User: The target is a YlxR domain-containing protein from Actinomycetes, possibly just one domain of it: MTDLPSDGRSPRSHAGRRTCVGCRRRGERSALLRVVAVADEARPGTSRVVPDLRKRLPGRGAWLHPDADCLDKAVARRAFGRALRTADQLDLDEVVATVEALQGENSKDAEATVVAADRRKRVQR
My starting binder is an antibody Fv: VH: QVQLVQSGAEVKKPGASVKVSCKASGYTLTKSIMHWVRQAPGQGLEWMGRIFVRINTSKYAPRLQDRVTMTRDTSTSTVYMELSSLRSEDTAVYYCARGPLSVNDNEGTLDYWGQGTTVTVSS VL: DVVMTQSPLSLPVTLGQPASISCKSSQSLLTPYGDNDLNWFQQRPGQSPRRLIYKVSNRASGVPDRFSGSGSGTDFTLKISRVEAEDVGVYYCMQDLEYPWTFGQGTRLEIK

Modelled complex:
């Protein structure tokens, strides 16, 4: 048996397809925003939907094309609660801010903007 | 008590433009997607498009996308719909309607509607 | 575009009797999550539309329980178990599966 590892990369698989909770189409993990629900200790019964830009946060994730159309569809369909397996009220402010940042920058700078937003959240807490 | 209050009736000539306002109260405007729906006299409802208020991006019905523009002013809690190159078939009542950003089961879309703005296009 | 077709377009009903309105879509409204993107609105004479039902069978806040919705895929029904005088108006189904969102032609409910 002389099969090689697919390309000798990091221990995380870089391949795989996920279903966008907005448009319901499959896409590459690299093209989708992962989000997770994090309980809000200040507001019982509410969870924050947190962008997981580096795809490292524990727990069940949902996947979204980072554009306003898919965000709109996901909200209208209540898809986040089902995909994240929670009945909590969901605070989407951080997801909306992340999509806003990507829409407000030219495409060359979109990744840099998203990384900067992630770093600000880490530093602030 | 969410309210959407629209600007008053307008009479326009063919070829002109109209800009209808929709002022929101009772909630934070940026926590919504605002839709516009029109209704020609004696006819049904036609979805025109929506603006995702916080990110200031819009999606329009293909039949209208060359003539419609949606904007917002968050400082006055107001969304605008502008329709250019008016024709007689644009005579209608124009409604704004809210799509909330809540994701609970007791929330759907178009949950609150404005009172409507009559736009008449005549020679 | 998804075409929404209502029947009947005109529905005269005796007070206190049931009413039933059909809505058919040109393609399935079923989502991967098992619900359907179908809504019902009521427009009373001279008023703005009012949301009645979302996702087939969920009554909006303040909607009386005499209104119910059912169906899946391409076939949906709005029922009023006992028509009251205040129910006079036009009823619209709407799909929000994909843009452009589209409405049925409307069903005009009248009291005989």
């Amino acid at each position: 048996m002389t099969d090689l590892p697919s390309d000798g990369r990091s221990p995380r698989s870089h391949a795989g397809r996920r279903t966008c909770v907005g448009c319901r189409r499959r896409g590459e993990r690299s093209a989708l925003l992962r989000v997770v629900a994090v309980a809000d200790e200040a507001r019982p019964g509410t969870s924050r939907v947190v962008p997981d830009l580096r795809k490292r946060l524990p727990g069940r994730g949902a996947w979204l094309h980072p554009d306003a159309d898919c965000l709109d569809k996901a909200v209208a369909r209540r898809a986040f609660g089902r995909a994240l397996r929670t009945a909590d009220q969901l605070d989407l402010d951080e997801v909306v801010a992340t999509v806003e940042a990507l829409q407000g920058e030219n495409s060359k700078d979109a990744e840099a903007t998203v990384v900067a937003a992630d770093r600000r959240k880490r530093v602030q807490r | 008590q969410v309210q959407l209050v629209q600007s008053g009736a307008e009479v326009k000539k063919p070829g002109a433009s109209v800009k209808v306002s929709c002022k929101a109260s009772g909630y934070t405007l940026t926590k919504s997607i605002m839709h516009w729906v029109r209704q020609a006299p004696g006819q049904g409802l036609e979805w025109m498009g929506r603006i995702f208020v916080r990110i200031n991006t819009s999606k329009y019905a293909p039949r209208l996308q060359d003539r419609v523009t949606m904007t917002r002013d968050t400082s006055t809690s107001t969304v605008y719909m502008e329709l250019s190159s008016l024709r007689s078939e644009d005579t209608a009542v124009y409604y704004c309607a809210r799509g909330p950003l809540s994701v609970n089961d007791n929330e759907g879309t178009l949950d609150y509607w404005g009172q409507g703005t009559t736009v008449t296009v005549s020679s | 575009d998804v075409v929404m077709t209502q029947s009947p377009l005109s529905l005269p009903v005796t007070l206190g009797q049931p009413a039933s309105i059909s809505c058919k879509s040109s393609q399935s409204l079923l989502t991967p999550y098992g619900d359907n993107d179908l809504n019902w609105f009521q427009q009373r004479p001279g008023q703005s539309p009012r949301r009645l039902i979302y996702k087939v069978s969920n009554r909006a806040s303040g909607v009386p329980d005499r209104f119910s919705g059912s169906g899946s895929g391409t076939d949906f029904t709005l029922k009023i178990s006992r028509v009251e005088a205040e129910d006079v108006g036009v009823y619209y189904c709407m799909q929000d599966l994909e843009y452009p969102w589209t409405f049925g032609q409307g069903t005009r409910l009248e009291i005989k």
What is the site like?

Model: It is largely helical. The target offers acidic D69, D72, D93 and E100, nonpolar A68, V75 and V96, and basic R24, R77, R78 and R82. Broadly, the heavy chain faces the acidic and nonpolar parts, and the light chain faces the arginines. Numbering is sequential along each chain, with no antibody scheme. All structures and binding effects here are computed, not measured.

User: What happens with G to F at heavy position 99 and S to Y at heavy position 102?

Model: Predicted affinity rises sharply, and this mutant becomes the parent. Neither old residue keeps a steady contact. Now heavy F99 rests on target A76, while heavy Y102 lies against target L92 and D93 and hydrogen-bonds to D93. The rings probably fill space that small residues cannot reach, though their separate contributions are unknown.

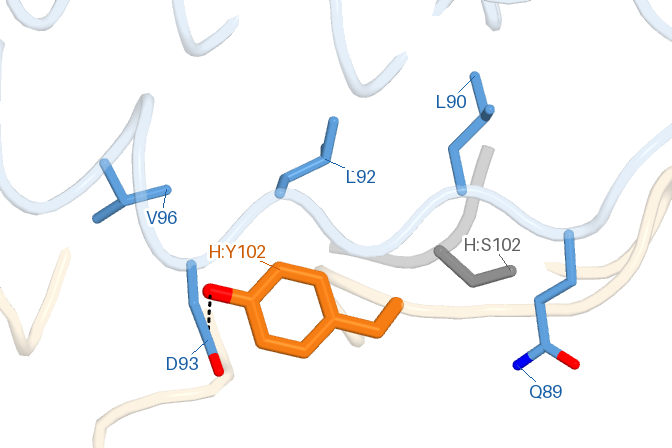
S to Y at heavy position 102, with the old side chain gray, the new one orange, and target residues including L92 and D93 blue. In every panel, a dashed line is a polar contact in that particular model; the description keeps to bonds found in a majority of the models.

User: What about R to G at heavy position 54 with K to V at light position 55?

Model: The pair is predicted to be harmful, so the parent stays. Heavy R54 lies along target V96, A97 and E100, forming a salt bridge with E100; glycine only grazes that surface. Light K55 leans on target R78, which valine hardly reaches. Either shortening could be responsible.

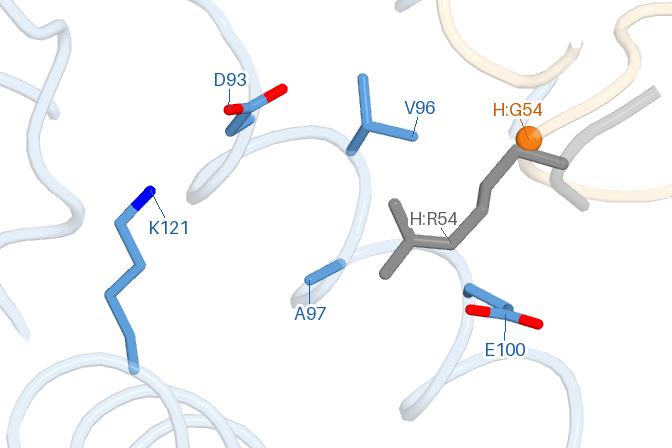
R to G at heavy position 54, with target V96, A97 and E100.

User: And N to F at heavy position 104?

Model: Predicted affinity falls. The asparagine just brushes target Q89, and the mutant makes a backbone hydrogen bond there, but the ring finds no packing of its own. Light Y33 also loses contact with target R77. These contacts do not clearly explain the decline.

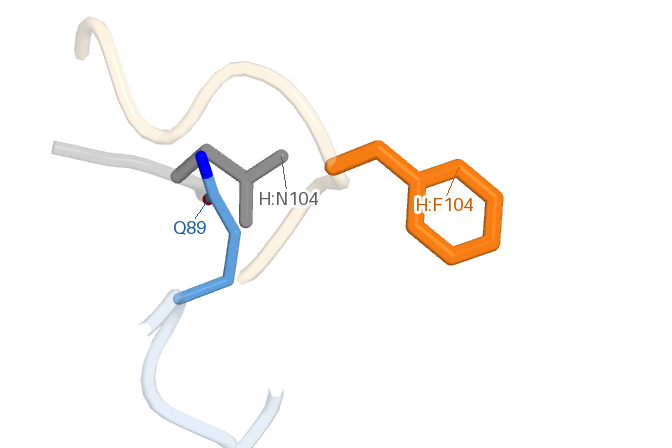
N to F at heavy position 104 near target Q89, with the old binder laid onto the new pose.

User: How does K to V at light position 55 fare alone?

Model: The modelled interface deteriorates. Valine again gives up most of the contact with target R78, and heavy Y102 loses its hold on target D93. Lysine's reach seems useful even beside another positive charge.

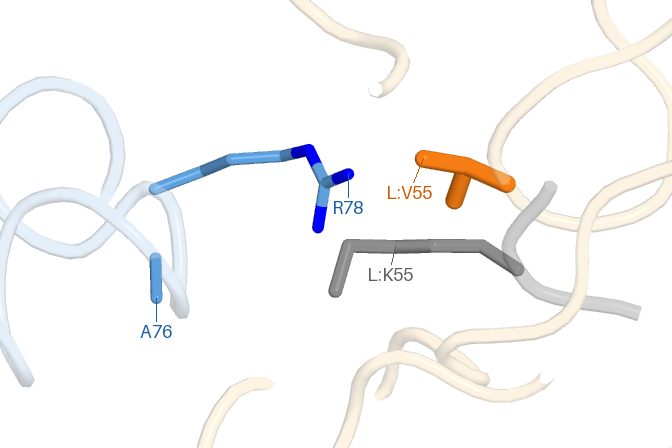
K to V at light position 55, with target A76 and R78.

User: What does I to L at heavy position 55 do?

Model: It is predicted to be helpful, and this mutant is the new parent. Leucine keeps isoleucine's contacts with target A68, V96, V99, E100 and Q103 and adds a backbone hydrogen bond to Q103. Heavy F52 also meets target V96. Moving the branch point away from the backbone may let the loop settle more comfortably.

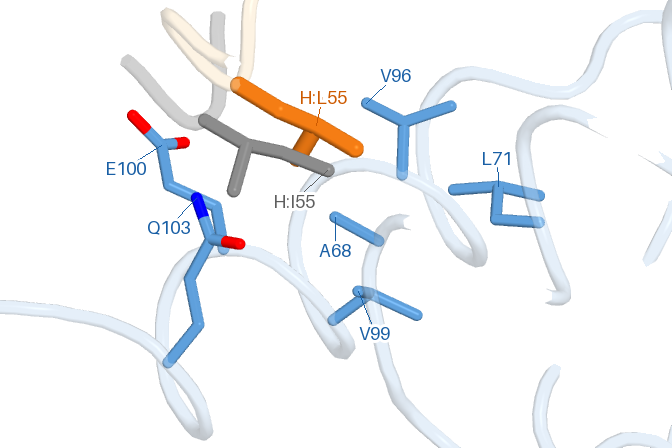
I to L at heavy position 55, with target A68, V96, V99, E100 and Q103.

User: How about R to Y at heavy position 50?

Model: Predicted affinity falls steeply. In the parent, heavy R50 forms a salt bridge with target D72, which neutral tyrosine cannot supply. That is a plausible cause, but the mutant cannot be placed reliably on the target, so its contacts are unknown.

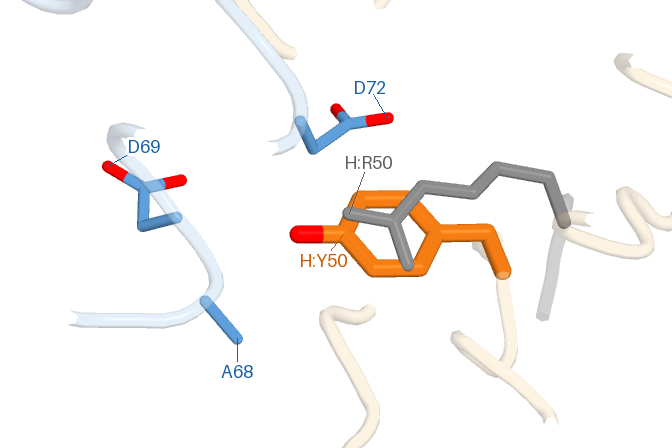
R to Y at heavy position 50, with target A68, D69 and D72.

User: And R to L at heavy position 54?

Model: This is predicted to be very harmful, and no trustworthy pose emerges. Leucine, like glycine, cannot replace arginine's salt bridge to target E100, which suggests that a long, positive side chain matters here. Why this mutant suffers more than the one containing glycine is unclear.

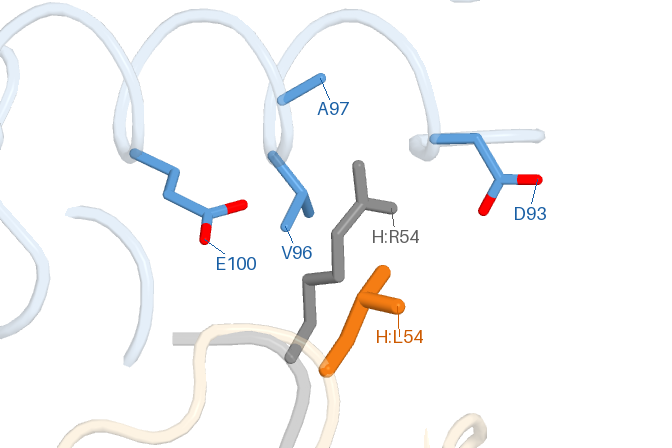
R to L at heavy position 54, with target V96, A97 and E100.

User: What comes of F to H at heavy position 99 plus Y to L at light position 33?

Model: The modelled interface deteriorates badly. Heavy F99 covers target V75 and A76, whereas the more polar histidine only skims V75. Light Y33 hydrogen-bonds to target R24 and sits against A79 and R82; leucine retains only R82. The salt bridge from light D35 to target R82 also goes. Both mutations shed contacts, so neither can take the blame alone.

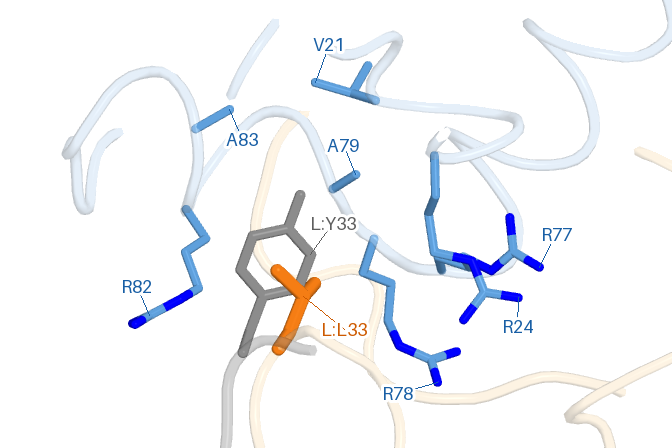
Y to L at light position 33, with target R24, A79 and R82.

User: What if the light chain takes P to Q at position 32 and Y to D at position 33?

Model: Predicted affinity falls. Light Q32 keeps proline's contact with target R24 and adds a hydrogen bond. Light D33 forms a salt bridge with R24 and stays against target R82, adding a backbone hydrogen bond, but loses A79. Heavy L55 and E107 also lose contacts. The new polar bonds may not make up for tyrosine's broad ring or proline's rigidity.

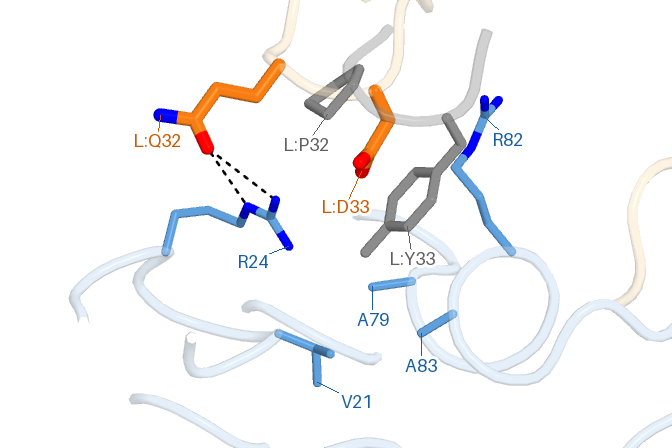
P to Q at light position 32 and Y to D at light position 33, with target R24, A79 and R82.

User: On the heavy chain, what about Y to R at position 102 with N to E at position 104?

Model: Together they are predicted to be strongly harmful. In this parent, heavy Y102 touches target D91 and hydrogen-bonds to D93. Arginine finds no lasting partner despite those acids. Heavy E104, like the asparagine, stays at the fringe near target Q89. Losing the tyrosine is a plausible cause, though this mutant does not isolate it.

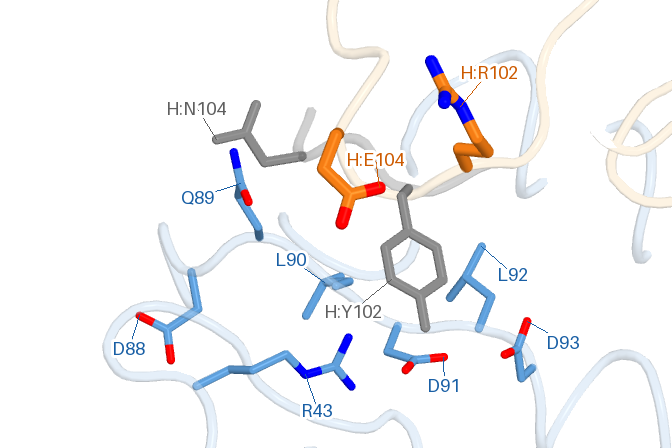
Y to R at heavy position 102 and N to E at heavy position 104, with target Q89, D91 and D93.

User: And Y to E at light position 33 with Y to H at light position 99?

Model: The modelled interface deteriorates. Light E33 gains a salt bridge to target R77 and still touches R82, but lacks tyrosine's contacts with R24 and A79. Light Y99 rests against target D72 and hydrogen-bonds to it, while histidine holds no stable contact. The added charge pair apparently does not cover these losses.

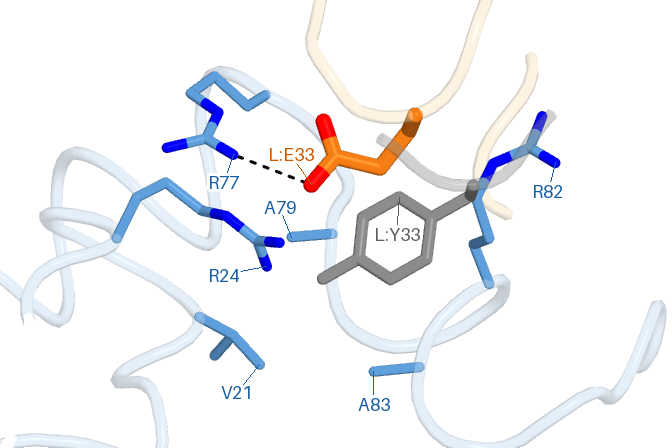
Y to E at light position 33, with target R24, R77, A79 and R82.

User: How do L to I at heavy position 55 and T to I at heavy position 57 fare?

Model: Predicted affinity falls. Of leucine's broad contacts, heavy I55 keeps only target A68, and heavy position 57 touches A68 with either residue. This fits the earlier preference for leucine, although heavy I57 may contribute too.

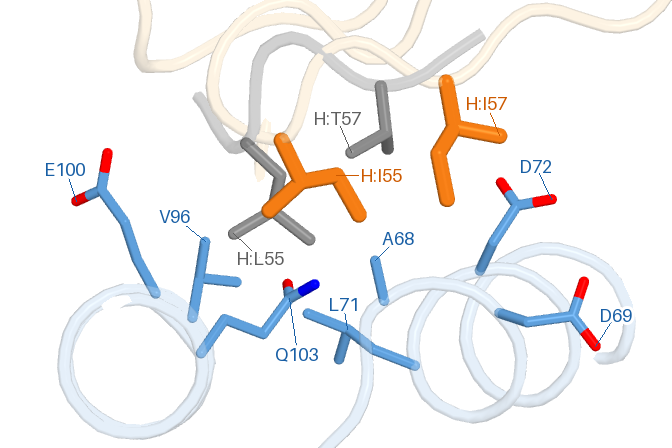
L to I at heavy position 55 and T to I at heavy position 57, with target A68, V96, E100 and Q103.

User: What about T to N at light position 31 with Y to K at light position 99?

Model: The modelled interface improves greatly, making this mutant the parent. Light T31 scarcely reaches target R82, whereas light N31 settles against R77. Light K99 replaces tyrosine's hydrogen bond and packing at target D72 with a salt bridge, and heavy I33 gains contact with D72 as well. Positive charge plausibly suits this acidic spot, but the credit belongs to the pair.

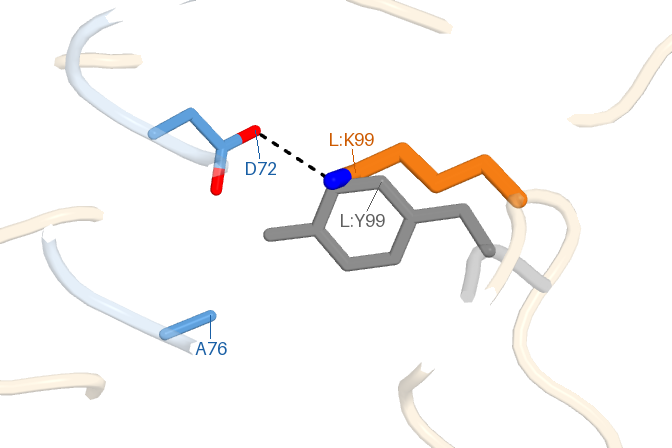
Y to K at light position 99, with target D72 and A76.

User: And P to L at light position 32?

Model: Predicted affinity falls a long way, and the parent is kept. Leucine touches target R24 just as proline does, so the local contacts do not explain it. Farther off, heavy I33, F52 and V103 lose contact with target D72, A68 and D91, respectively. Proline may hold a loop shape that helps seat the whole Fv.

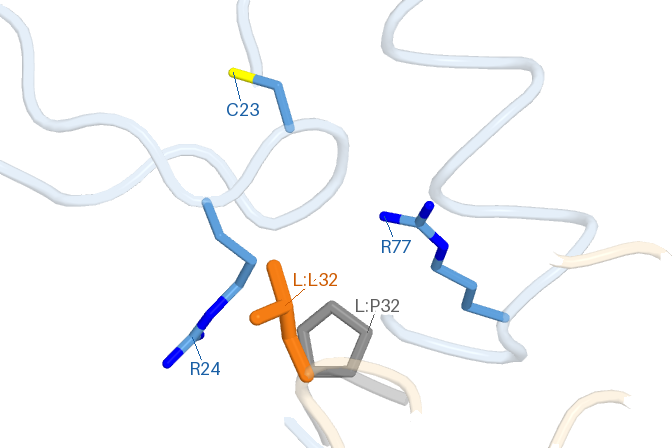
P to L at light position 32, with target C23, R24 and R77.

User: Which design comes out best overall?

Model: The current parent, with predicted affinity far above the start. Its heavy chain carries I to L at position 55, G to F at position 99 and S to Y at position 102. Its light chain carries T to N at position 31 and Y to K at position 99.
Its sequence is: VH: QVQLVQSGAEVKKPGASVKVSCKASGYTLTKSIMHWVRQAPGQGLEWMGRIFVRLNTSKYAPRLQDRVTMTRDTSTSTVYMELSSLRSEDTAVYYCARFPLYVNDNEGTLDYWGQGTTVTVSS VL: DVVMTQSPLSLPVTLGQPASISCKSSQSLLNPYGDNDLNWFQQRPGQSPRRLIYKVSNRASGVPDRFSGSGSGTDFTLKISRVEAEDVGVYYCMQDLEKPWTFGQGTRLEIK

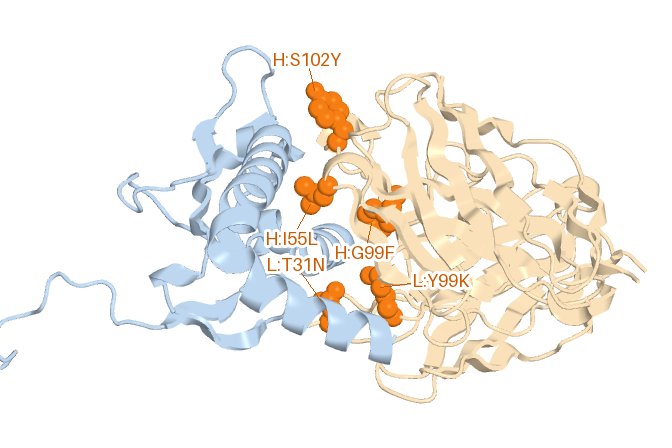
The whole final complex, with the target pale blue, the binder pale orange, and side chains that differ from the start as orange spheres.

User: What does this target want from a binder?

Model: The predictions favor long, positive side chains at its acids: heavy R50 at target D69 and D72, light K99 at D72, and heavy R54 at E100. They favor leucine at heavy position 55 against target A68, V96 and V99, and aromatic rings at heavy positions 99 and 102, facing target V75 and A76, and D93, respectively. Around the target's arginines, they favor light N31, rigid P32, aromatic Y33 and long K55. Support for heavy F99 and Y102 and light N31, Y33 and K99 comes only from paired mutations.

The predictions argue against removing the charge at heavy positions 50 or 54, shortening light K55, replacing light P32, or placing phenylalanine at heavy position 104. They also discourage matching charge alone: mutants that trade light Y33 for an acid, or heavy Y102 for arginine, lose predicted affinity despite the opposite charges nearby.